# Mutating a nanobody against Megavirus putative endonuclease 4

The target is putative endonuclease 4 from Megavirus, possibly a single domain of it.

Target sequence: MSSKKSKKFEASVKSLVQDLNASSLIGSRCIGVIIHMGKNIPINNISVDEAINNYILGLRHALSQTPESTKIILETGASQGSEVASRIDGLAKIYFGLDEAERDRIFFCIDTCHIWATGYDISGSVGVKKFFREFDKKIGIENISCIHFNDSKTGLESKVDRHADLGYGEIKESGLMAVAEFAKSYNIPLIMETPLDAINVKTNREVTFAEEFRKVKKWINSSNLKK

Starting nanobody, numbered sequentially: QVQLVESGGGLVQPRGSLRLSCAASGFTSTIVFQSWYRQAPGKEREMVSTINVKGNITNYSDSVKGRFTISRDNAKNTVYLHMNSLKPEDTAVYYCNAKTFDENPWGQGTQVTVSS

Folding the sequences together gives this model.
């Protein structure tokens, strides 16, 4: 008998199958389908490991129903609510719970706001390097296909997903610059997801997209000179 | 000791073709991507092409798009650059590069000369 959350996870898997099939029609220009399904997995009366196994089974089902050319991109979570596998250790259990052919179709998206909310201290270059070294050791940074490059309205380990415009949230600029430097150094695309009408949390002033974009360009150009 | 060894350079006529090879050995960590760069006399080294090892995702500079193809043989740990429709401005030393989390070695380079 399915719970409400079990039906939500099953719907998420069906949607993933549909999106993967649609991505195959786009062809090689589509890098994959980004998903964030860890918050939809039922955890009542089961262990964390059992919940991780259910996530693996959902992924395996979607992979079996879709062309071998399609890719799934697992986005890092914020540990909000009952979210499963939001930390690197949990993601590694999912990844290595798949067989080798299945893993060839799995990539990761690092969301800077999410990992900050989960408790990864990316406020400076040391913390950023520590995060990516752990990811490399436990999963491999070759498996990162993109970075959702967002600031956060909330503090470290808040477990609340609230995006802020870059440079106007709680993540220090030095940390965001270090993430941009890492991304450039490893050919990882940065994707900005900030709201169009975002408010500067420190000044309570609206931030335009142009201001945010100029800040990112400045960070990227500085990192190129340091190379 | 990590090592990248380029081969396949030489003298070629305009509109000719050439295949460069870069064999990688001695790496202790997984290679994230491999690249070809080139440096003409008096110019800065510039990116030509990159391949991300997982997923075989390729990128090309605008100056070579449609003419050059990067590929990789995972079994041989070797990357190739297939160069077609060569032009005199493609004359340069071509360098192979690879990147892991901790290592970013360069090869010694191989000369490509496109004569008139």
């Amino acid at each position: 008998m399915s719970s409400k959350k079990s039906k939500k996870f099953e719907a998420s898997v069906k949607s993933l199958v549909q999106d993967l099939n649609a991505s195959s029609l786009i062809g090689s220009r589509c890098i994959g389908v980004i998903i964030h399904m860890g918050k939809n997995i039922p955890i009542n009366n089961i262990s964390v490991d059992e919940a991780i196994n259910n996530y693996i089974l959902g992924l395996r089902h979607a992979l079996s129903q879709t062309p071998e050319s399609t890719k799934i991109i697992l986005e890092t979570g914020a540990s909000q609510g009952s979210e499963v596998a939001s930390r690197i250790d949990g993601l590694a259990k999912i990844y290595f719970g798949l067989d080798e052919a299945e893993r060839d179709r799995i990539f990761f998206c690092i969301d800077t706001c999410h990992i900050w909310a989960t408790g990864y201290d990316i406020s400076g270059s040391v913390g950023v390097k520590k995060f990516f070294r752990e990811f490399d050791k436990k999963i491999g940074i070759e498996n990162i296909s993109c970075i959702h490059f967002n600031d956060s309205k909330t503090g470290l380990e808040s477990k609340v997903d609230r995006h802020a415009d870059l440079g106007y949230g709680e993540i220090k600029e030095s940390g965001l610059m270090a993430v941009a430097e890492f991304a450039k150094s490893y050919n990882i695309p940065l994707i900005m997801e900030t709201p169009l009408d975002a408010i500067n949390v420190k000044t309570n002033r609206e931030v335009t997209f142009a201001e945010e974009f100029r800040k990112v360009k400045k960070w990227i150009n500085s990192s190129n000179l340091k190379k | 000791q990590v090592q990248l060894v380029e081969s396949g350079g030489g003298l070629v006529q305009p509109r000719g073709s050439l295949r460069l090879s870069c064999a990688a050995s001695g790496f202790t960590s997984t290679i994230v991507f491999q690249s070809w760069y080139r440096q003409a006399p008096g110019k800065e080294r510039e990116m030509v092409s990159t391949i991300n090892v997982k997923g075989n995702i390729t990128n090309y500079s605008d100056s070579v798009k449609g003419r050059f193809t990067i590929s990789r043989d995972n079994a041989k740990n070797t990357v190739y650059l297939h160069m077609n429709s060569l032009k005199p401005e493609d004359t340069a030393v071509y360098y192979c590069n690879a990147k892991t989390f901790d290592e970013n070695p360069w090869g010694q380079g191989t000369q490509v000369t496109v004569s008139s």

All structures and effects on binding described here are computed by a model, not measured.

1. Asn52, in the binder's CDR2 loop, only grazes target Asn187. What does the mutation N52H do? Prediction: The variant ranks higher and becomes the parent sequence, on which the next mutation is made. His52 rests against Asn187, so the larger ring may reach the target surface more easily.

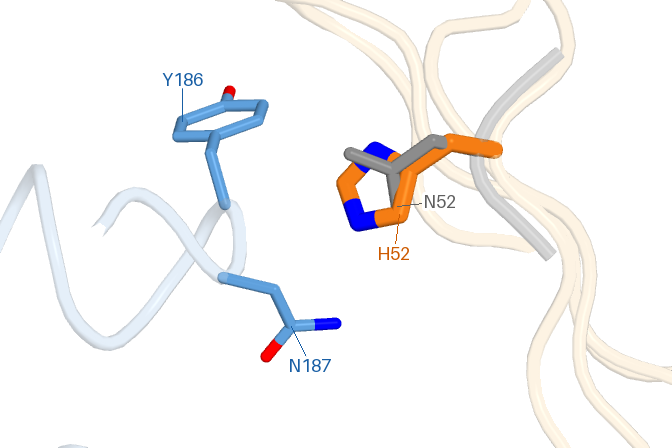
N52H beside target Tyr186 and Asn187, with the old side chain gray, the new one orange and target residues blue. Dashes in these pictures mark polar contacts in a single prediction; the description keeps to bonds found in a majority of the models.

2. Thr100 in CDR3 hydrogen-bonds through its backbone to target Tyr186. How does T100W fare? Prediction: Predicted affinity is lower, so Thr100 stays. Trp100 keeps the bond, but nearby contacts shift: binder Phe101 loses its backbone bond to Tyr186, while binder Asp102 gains one, plus a salt bridge to target Lys129. The bulky indole may be distorting CDR3.

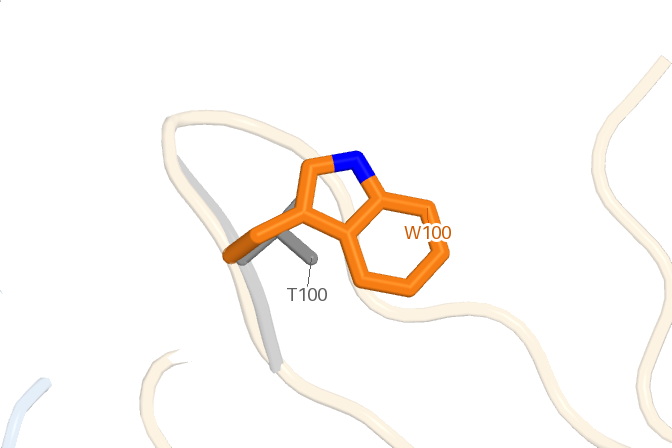
T100W, with no target residue near enough to draw.

3. Thr30 in CDR1 lies against target Glu142. What follows from T30E? Prediction: The ranking is about the same, and the mutation is dropped. Glu30 still touches Glu142, bringing two negative charges together, and binder His52 leaves target Asn187. Solvent exposure may soften the repulsion.

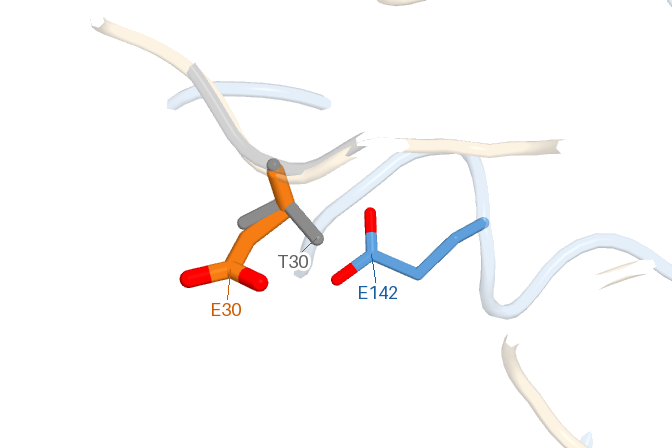
T30E with target Glu142.

4. In CDR3, Thr100 makes its backbone bond to target Tyr186, and Phe101 sits among target Lys129, Phe132, Arg133, Asp136, Ile141 and Phe182. What happens with T100V and F101E together? Prediction: The variant is far less likely to bind, by the model, and is discarded. No reliable binding pose emerges. Putting a charge into a partly hydrophobic pocket is a plausible cause, although this step cannot separate the two mutations.

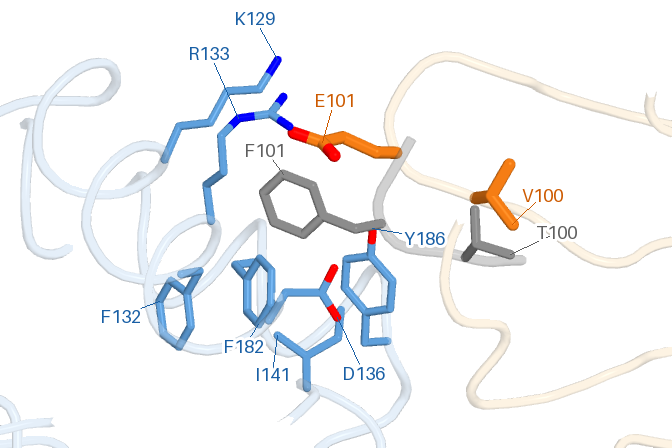
T100V and F101E laid onto the parent's pose, with target Lys129, Phe132, Arg133, Asp136, Ile141, Phe182 and Tyr186.

5. Ile31 in CDR1 makes only glancing contact with target Glu142. Does I31P alter the ranking? Prediction: It hardly moves, and Ile31 stays. Pro31 is equally peripheral. Binder Thr30 gains a hydrogen bond to Glu142, while binder His52 and Lys99 lose packing against target Asn187 and Ser185, respectively. These shifts may cancel or simply matter little.

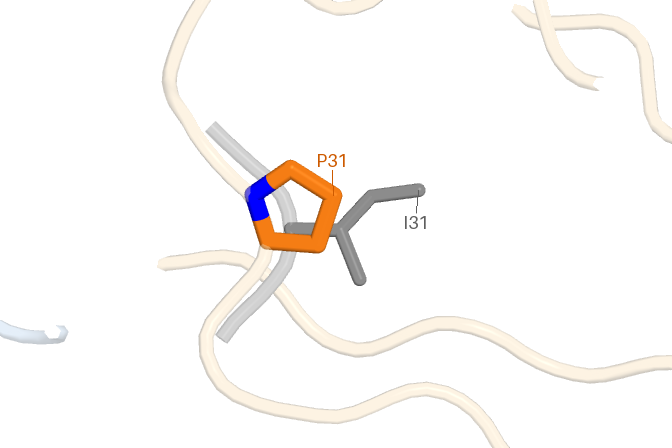
I31P, with no target residue within drawing range.

6. Val32 in CDR1 nestles against target Ile141, Glu142 and Tyr186. What is the effect of V32F? Prediction: Predicted affinity is far lower, and valine is retained. Phe32 touches the same residues and also target Ile188, so the contacts alone do not explain the drop. A space that suits valine may be too tight to hold a ring without strain.

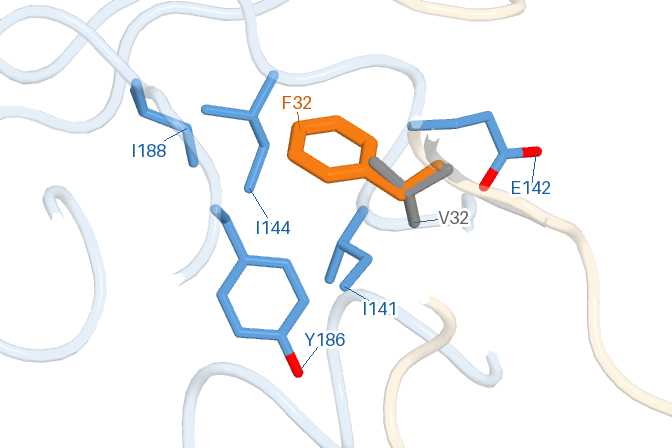
V32F among target Ile141, Glu142, Ile144, Tyr186 and Ile188.

7. Binder Ile31 just brushes target Glu142. How does I31V compare with the parent sequence? Prediction: The two rank about equally, so nothing is carried forward. The shorter Val31 has no lasting contact with the target, suggesting that the original touch contributes little.

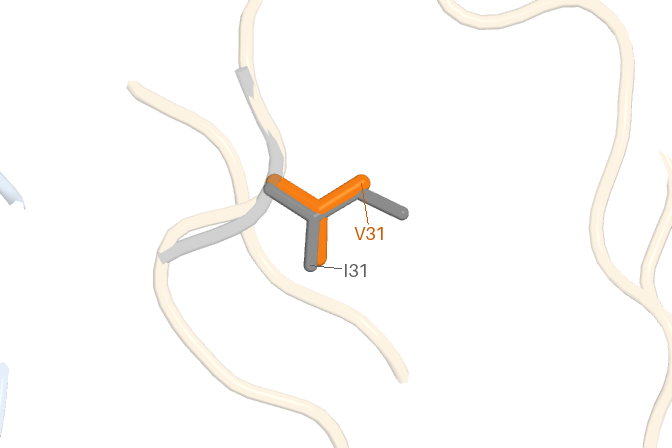
I31V, with no target residue close enough to show.

8. Lys54 in CDR2 hydrogen-bonds to target Tyr95 and Asn143 and to the backbone of Arg103 and Ile106, while binder Thr100 bonds to target Tyr186. What do K54W and T100I do together? Prediction: The pair ranks far lower and is not kept. The model cannot place the nanobody with confidence. Tryptophan is unlikely to reproduce the bonds of lysine's amino group, but T100I may also contribute.

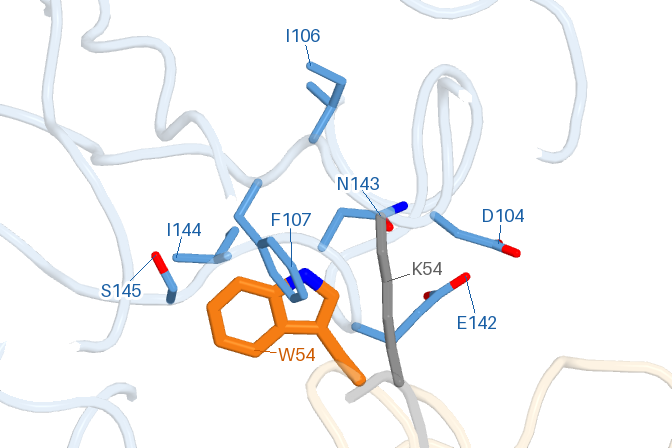
K54W laid onto the parent's pose, with target Asp104, Ile106, Phe107 and Glu142 through Ser145.

9. Ser29 in CDR1 has no persistent partner on the target. What comes of S29G? Prediction: Predicted affinity is essentially unchanged, and Ser29 remains. Gly29 finds no partner either, so neither the lost hydroxyl nor the added flexibility seems to matter.

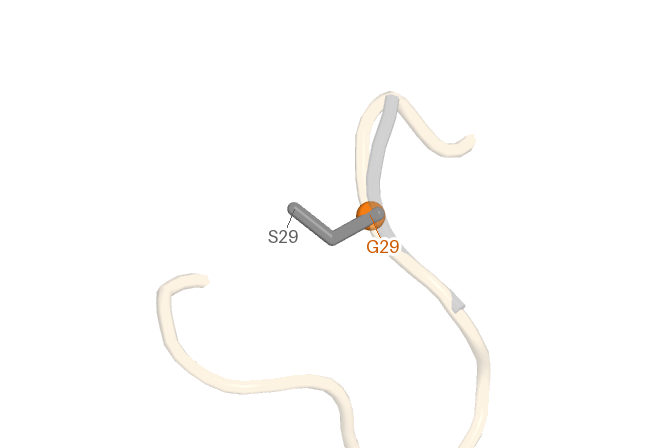
S29G, with no target residue near enough to appear.

10. Gly55 in CDR2 lightly touches Phe107, on a target strand. Where does G55E rank? Prediction: It ranks higher and joins N52H in the parent sequence. Glu55 lies against Phe107, and its methylene groups probably offer a packing surface that glycine lacks. Other contacts rearrange and may contribute: binder His52 moves from target Asn187 to Glu142, and binder Lys99 gains a hydrogen bond to the backbone of target Ser185.

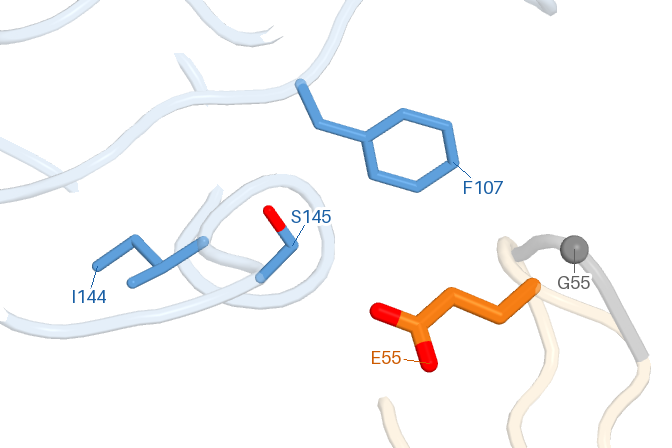
G55E with target Phe107, Ile144 and Ser145.

11. Phe33 in CDR1 leans on target Tyr186, the helix residue to which binder Thr100 makes its backbone bond. What results from combining F33L and T100S? Prediction: By the model, this variant is more likely to bind, and both mutations enter the parent sequence. Leu33 and Ser100 preserve those contacts. Binder Lys54 and Glu55 gain packing against target Asn143 and Ser145, respectively, though binder Asp102 nears the like charge of target Asp136. Smaller side chains may let the loops settle closer, but neither mutation can be credited alone.

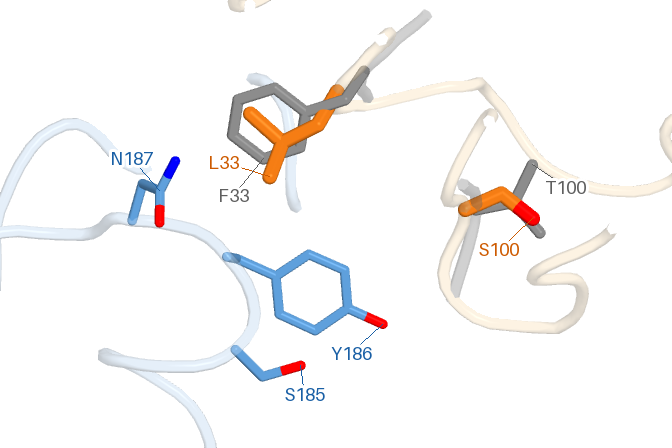
F33L and T100S with target Ser185, Tyr186 and Asn187.

12. Asn59 in CDR2 skims target Asn187. What does N59V do to predicted affinity? Prediction: It stays about level, and the parent sequence stands. Val59 makes no stable contact with the target, which suggests that the touch on Asn187 is dispensable.

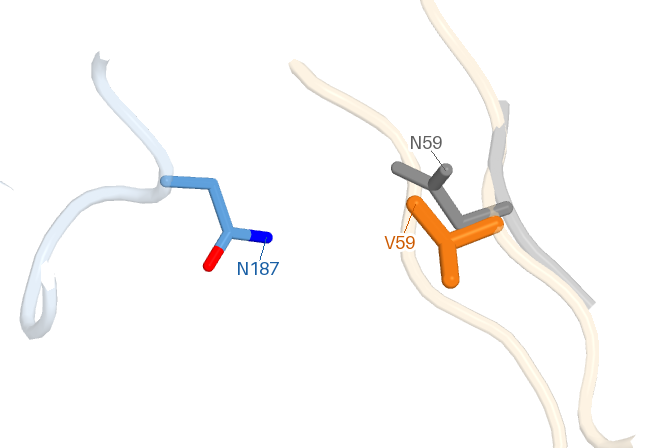
N59V with target Asn187.

13. Besides making its hydrogen bonds, binder Lys54 lies along target Asp104, Phe107, Glu142 and Asn143. How does K54G fare? Prediction: The variant ranks lower, so lysine stays. Gly54 loses the hydrogen bonds and only grazes Phe107 and Glu142. This single mutation suggests that lysine's long chain and charged tip help fasten CDR2 to a polar, acidic patch.

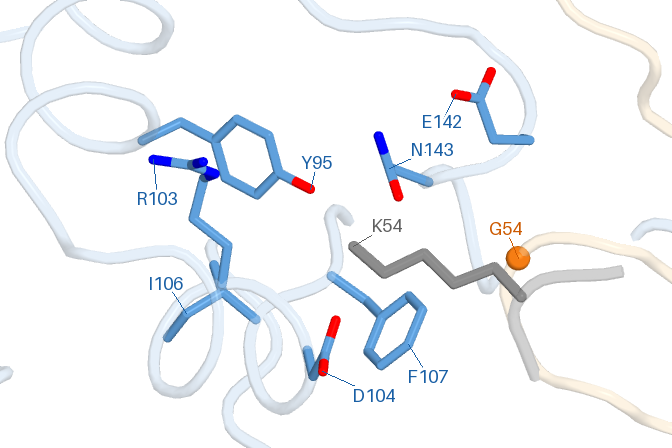
K54G with target Tyr95, Arg103, Asp104, Ile106, Phe107, Glu142 and Asn143.

14. Binder Leu33 rests on target Tyr186. What is the effect of L33T? Prediction: Binding is less likely, by the model, and Leu33 is retained. Thr33 has no consistent contact with the target. Phenylalanine and leucine both reach the tyrosine, whereas threonine is probably too short and polar to cover it.

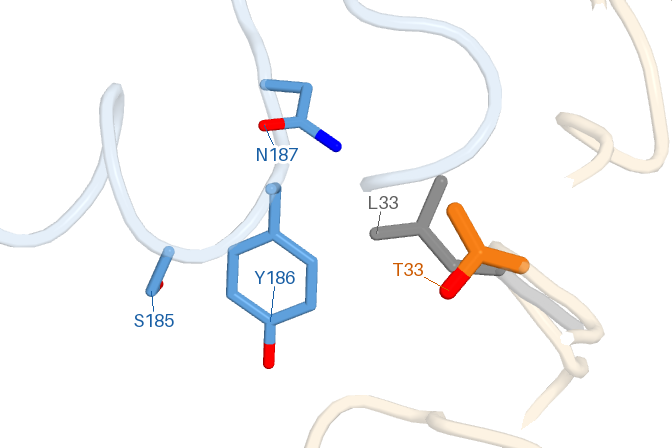
L33T with target Ser185, Tyr186 and Asn187.

15. Binder Val32 contacts target Ile141, Glu142 and Tyr186, and Asp102 in CDR3 forms a salt bridge with target Arg133. What happens with V32L plus D102G? Prediction: Predicted affinity is far lower, and neither mutation is kept. The model finds no dependable pose. Crowding at position 32 would fit the V32F result, but removing the salt bridge could also be responsible.

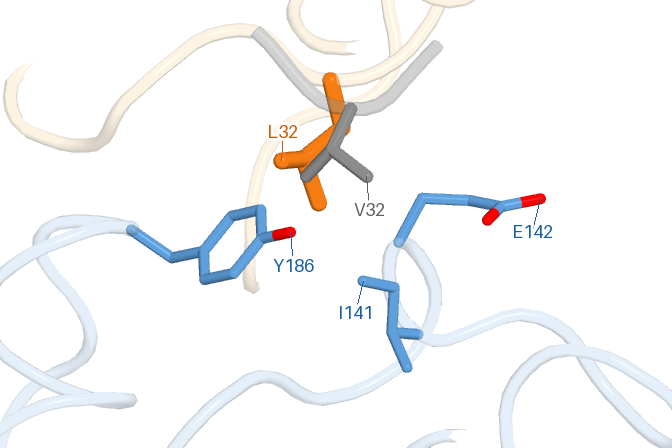
V32L with target Ile141, Glu142 and Tyr186.

16. Binder Asp102 pairs with Arg133 on a target helix and also sits near the negative charge of target Asp136. How does D102H compare? Prediction: It ranks far lower, and aspartate remains. His102 loses the salt bridge and scarcely reaches Asp136, while binder Phe101 loses contact with target Lys129 and Phe182. The attraction to Arg133 seems to outweigh any repulsion and may help seat the neighbouring ring.

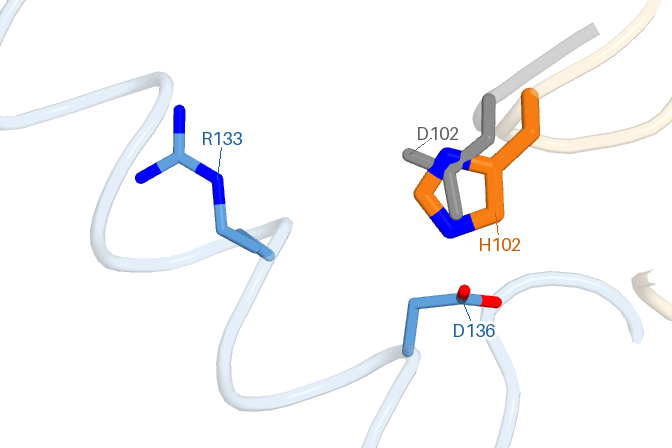
D102H with target Arg133 and Asp136.

17. Binder Asn59 is in marginal contact with target Asn187. What does N59Y change? Prediction: The variant is about as likely to bind, by the model, and is not adopted. Tyr59 settles against Asn187, but binder Lys54 loses its bond to the backbone of target Ile106 and its packing against Asn143. The gain and losses may offset each other.

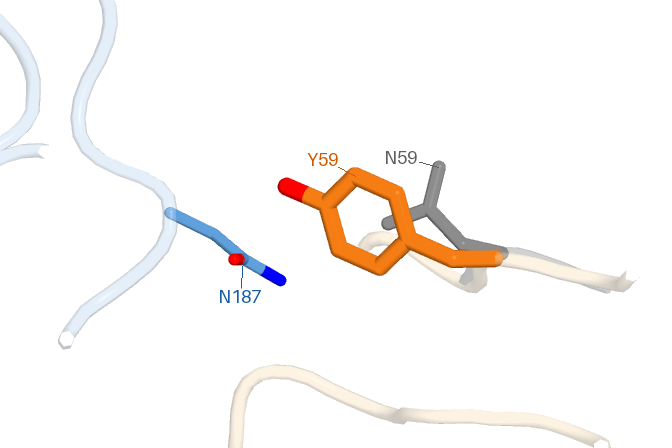
N59Y with target Asn187.

The best design is the parent sequence established in step 11. It carries F33L, N52H, G55E and T100S, ranks far higher than the starting nanobody, and has a confidently predicted interface.

Final sequence: QVQLVESGGGLVQPRGSLRLSCAASGFTSTIVLQSWYRQAPGKEREMVSTIHVKENITNYSDSVKGRFTISRDNAKNTVYLHMNSLKPEDTAVYYCNAKSFDENPWGQGTQVTVSS

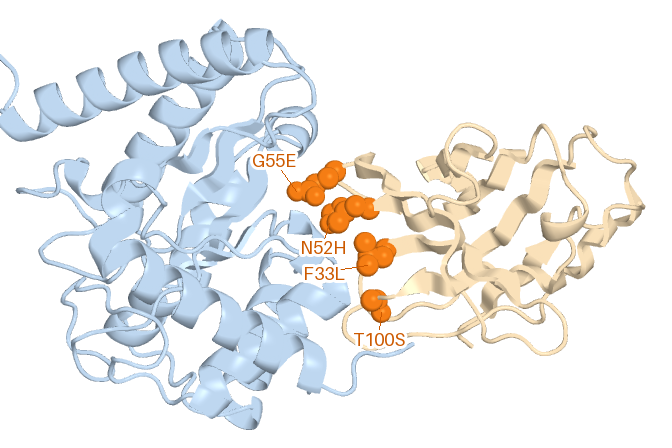
The final complex, with the target pale blue, the binder pale orange and the side chains that differ from the start as orange spheres.

Against this target, the predictions favor a binder that engages all three CDR loops. In CDR3, they favor an acidic residue at 102 to pair with target Arg133. Beside it, the aromatic Phe101 occupies a largely helical pocket and appears central, although it is never mutated alone. Binder Lys99 hydrogen-bonds to target Ser185, but its importance is untested. In CDR2, the model prefers lysine at 54 for its network of hydrogen bonds, flanked by His52 and Glu55, which reach target Glu142 and Phe107, respectively.

Around target Tyr186, the predictions favor a careful match of size: a compact valine at binder position 32, a hydrophobic side chain with leucine's reach at 33, and a small residue such as serine or threonine at 100. They disfavor large rings at 32 or 100, a short polar residue at 33, and removal of Lys54 or Asp102. Binder positions 29, 30, 31 and 59 tolerate the mutations tried without benefiting, and an added contact does not by itself mean higher predicted affinity.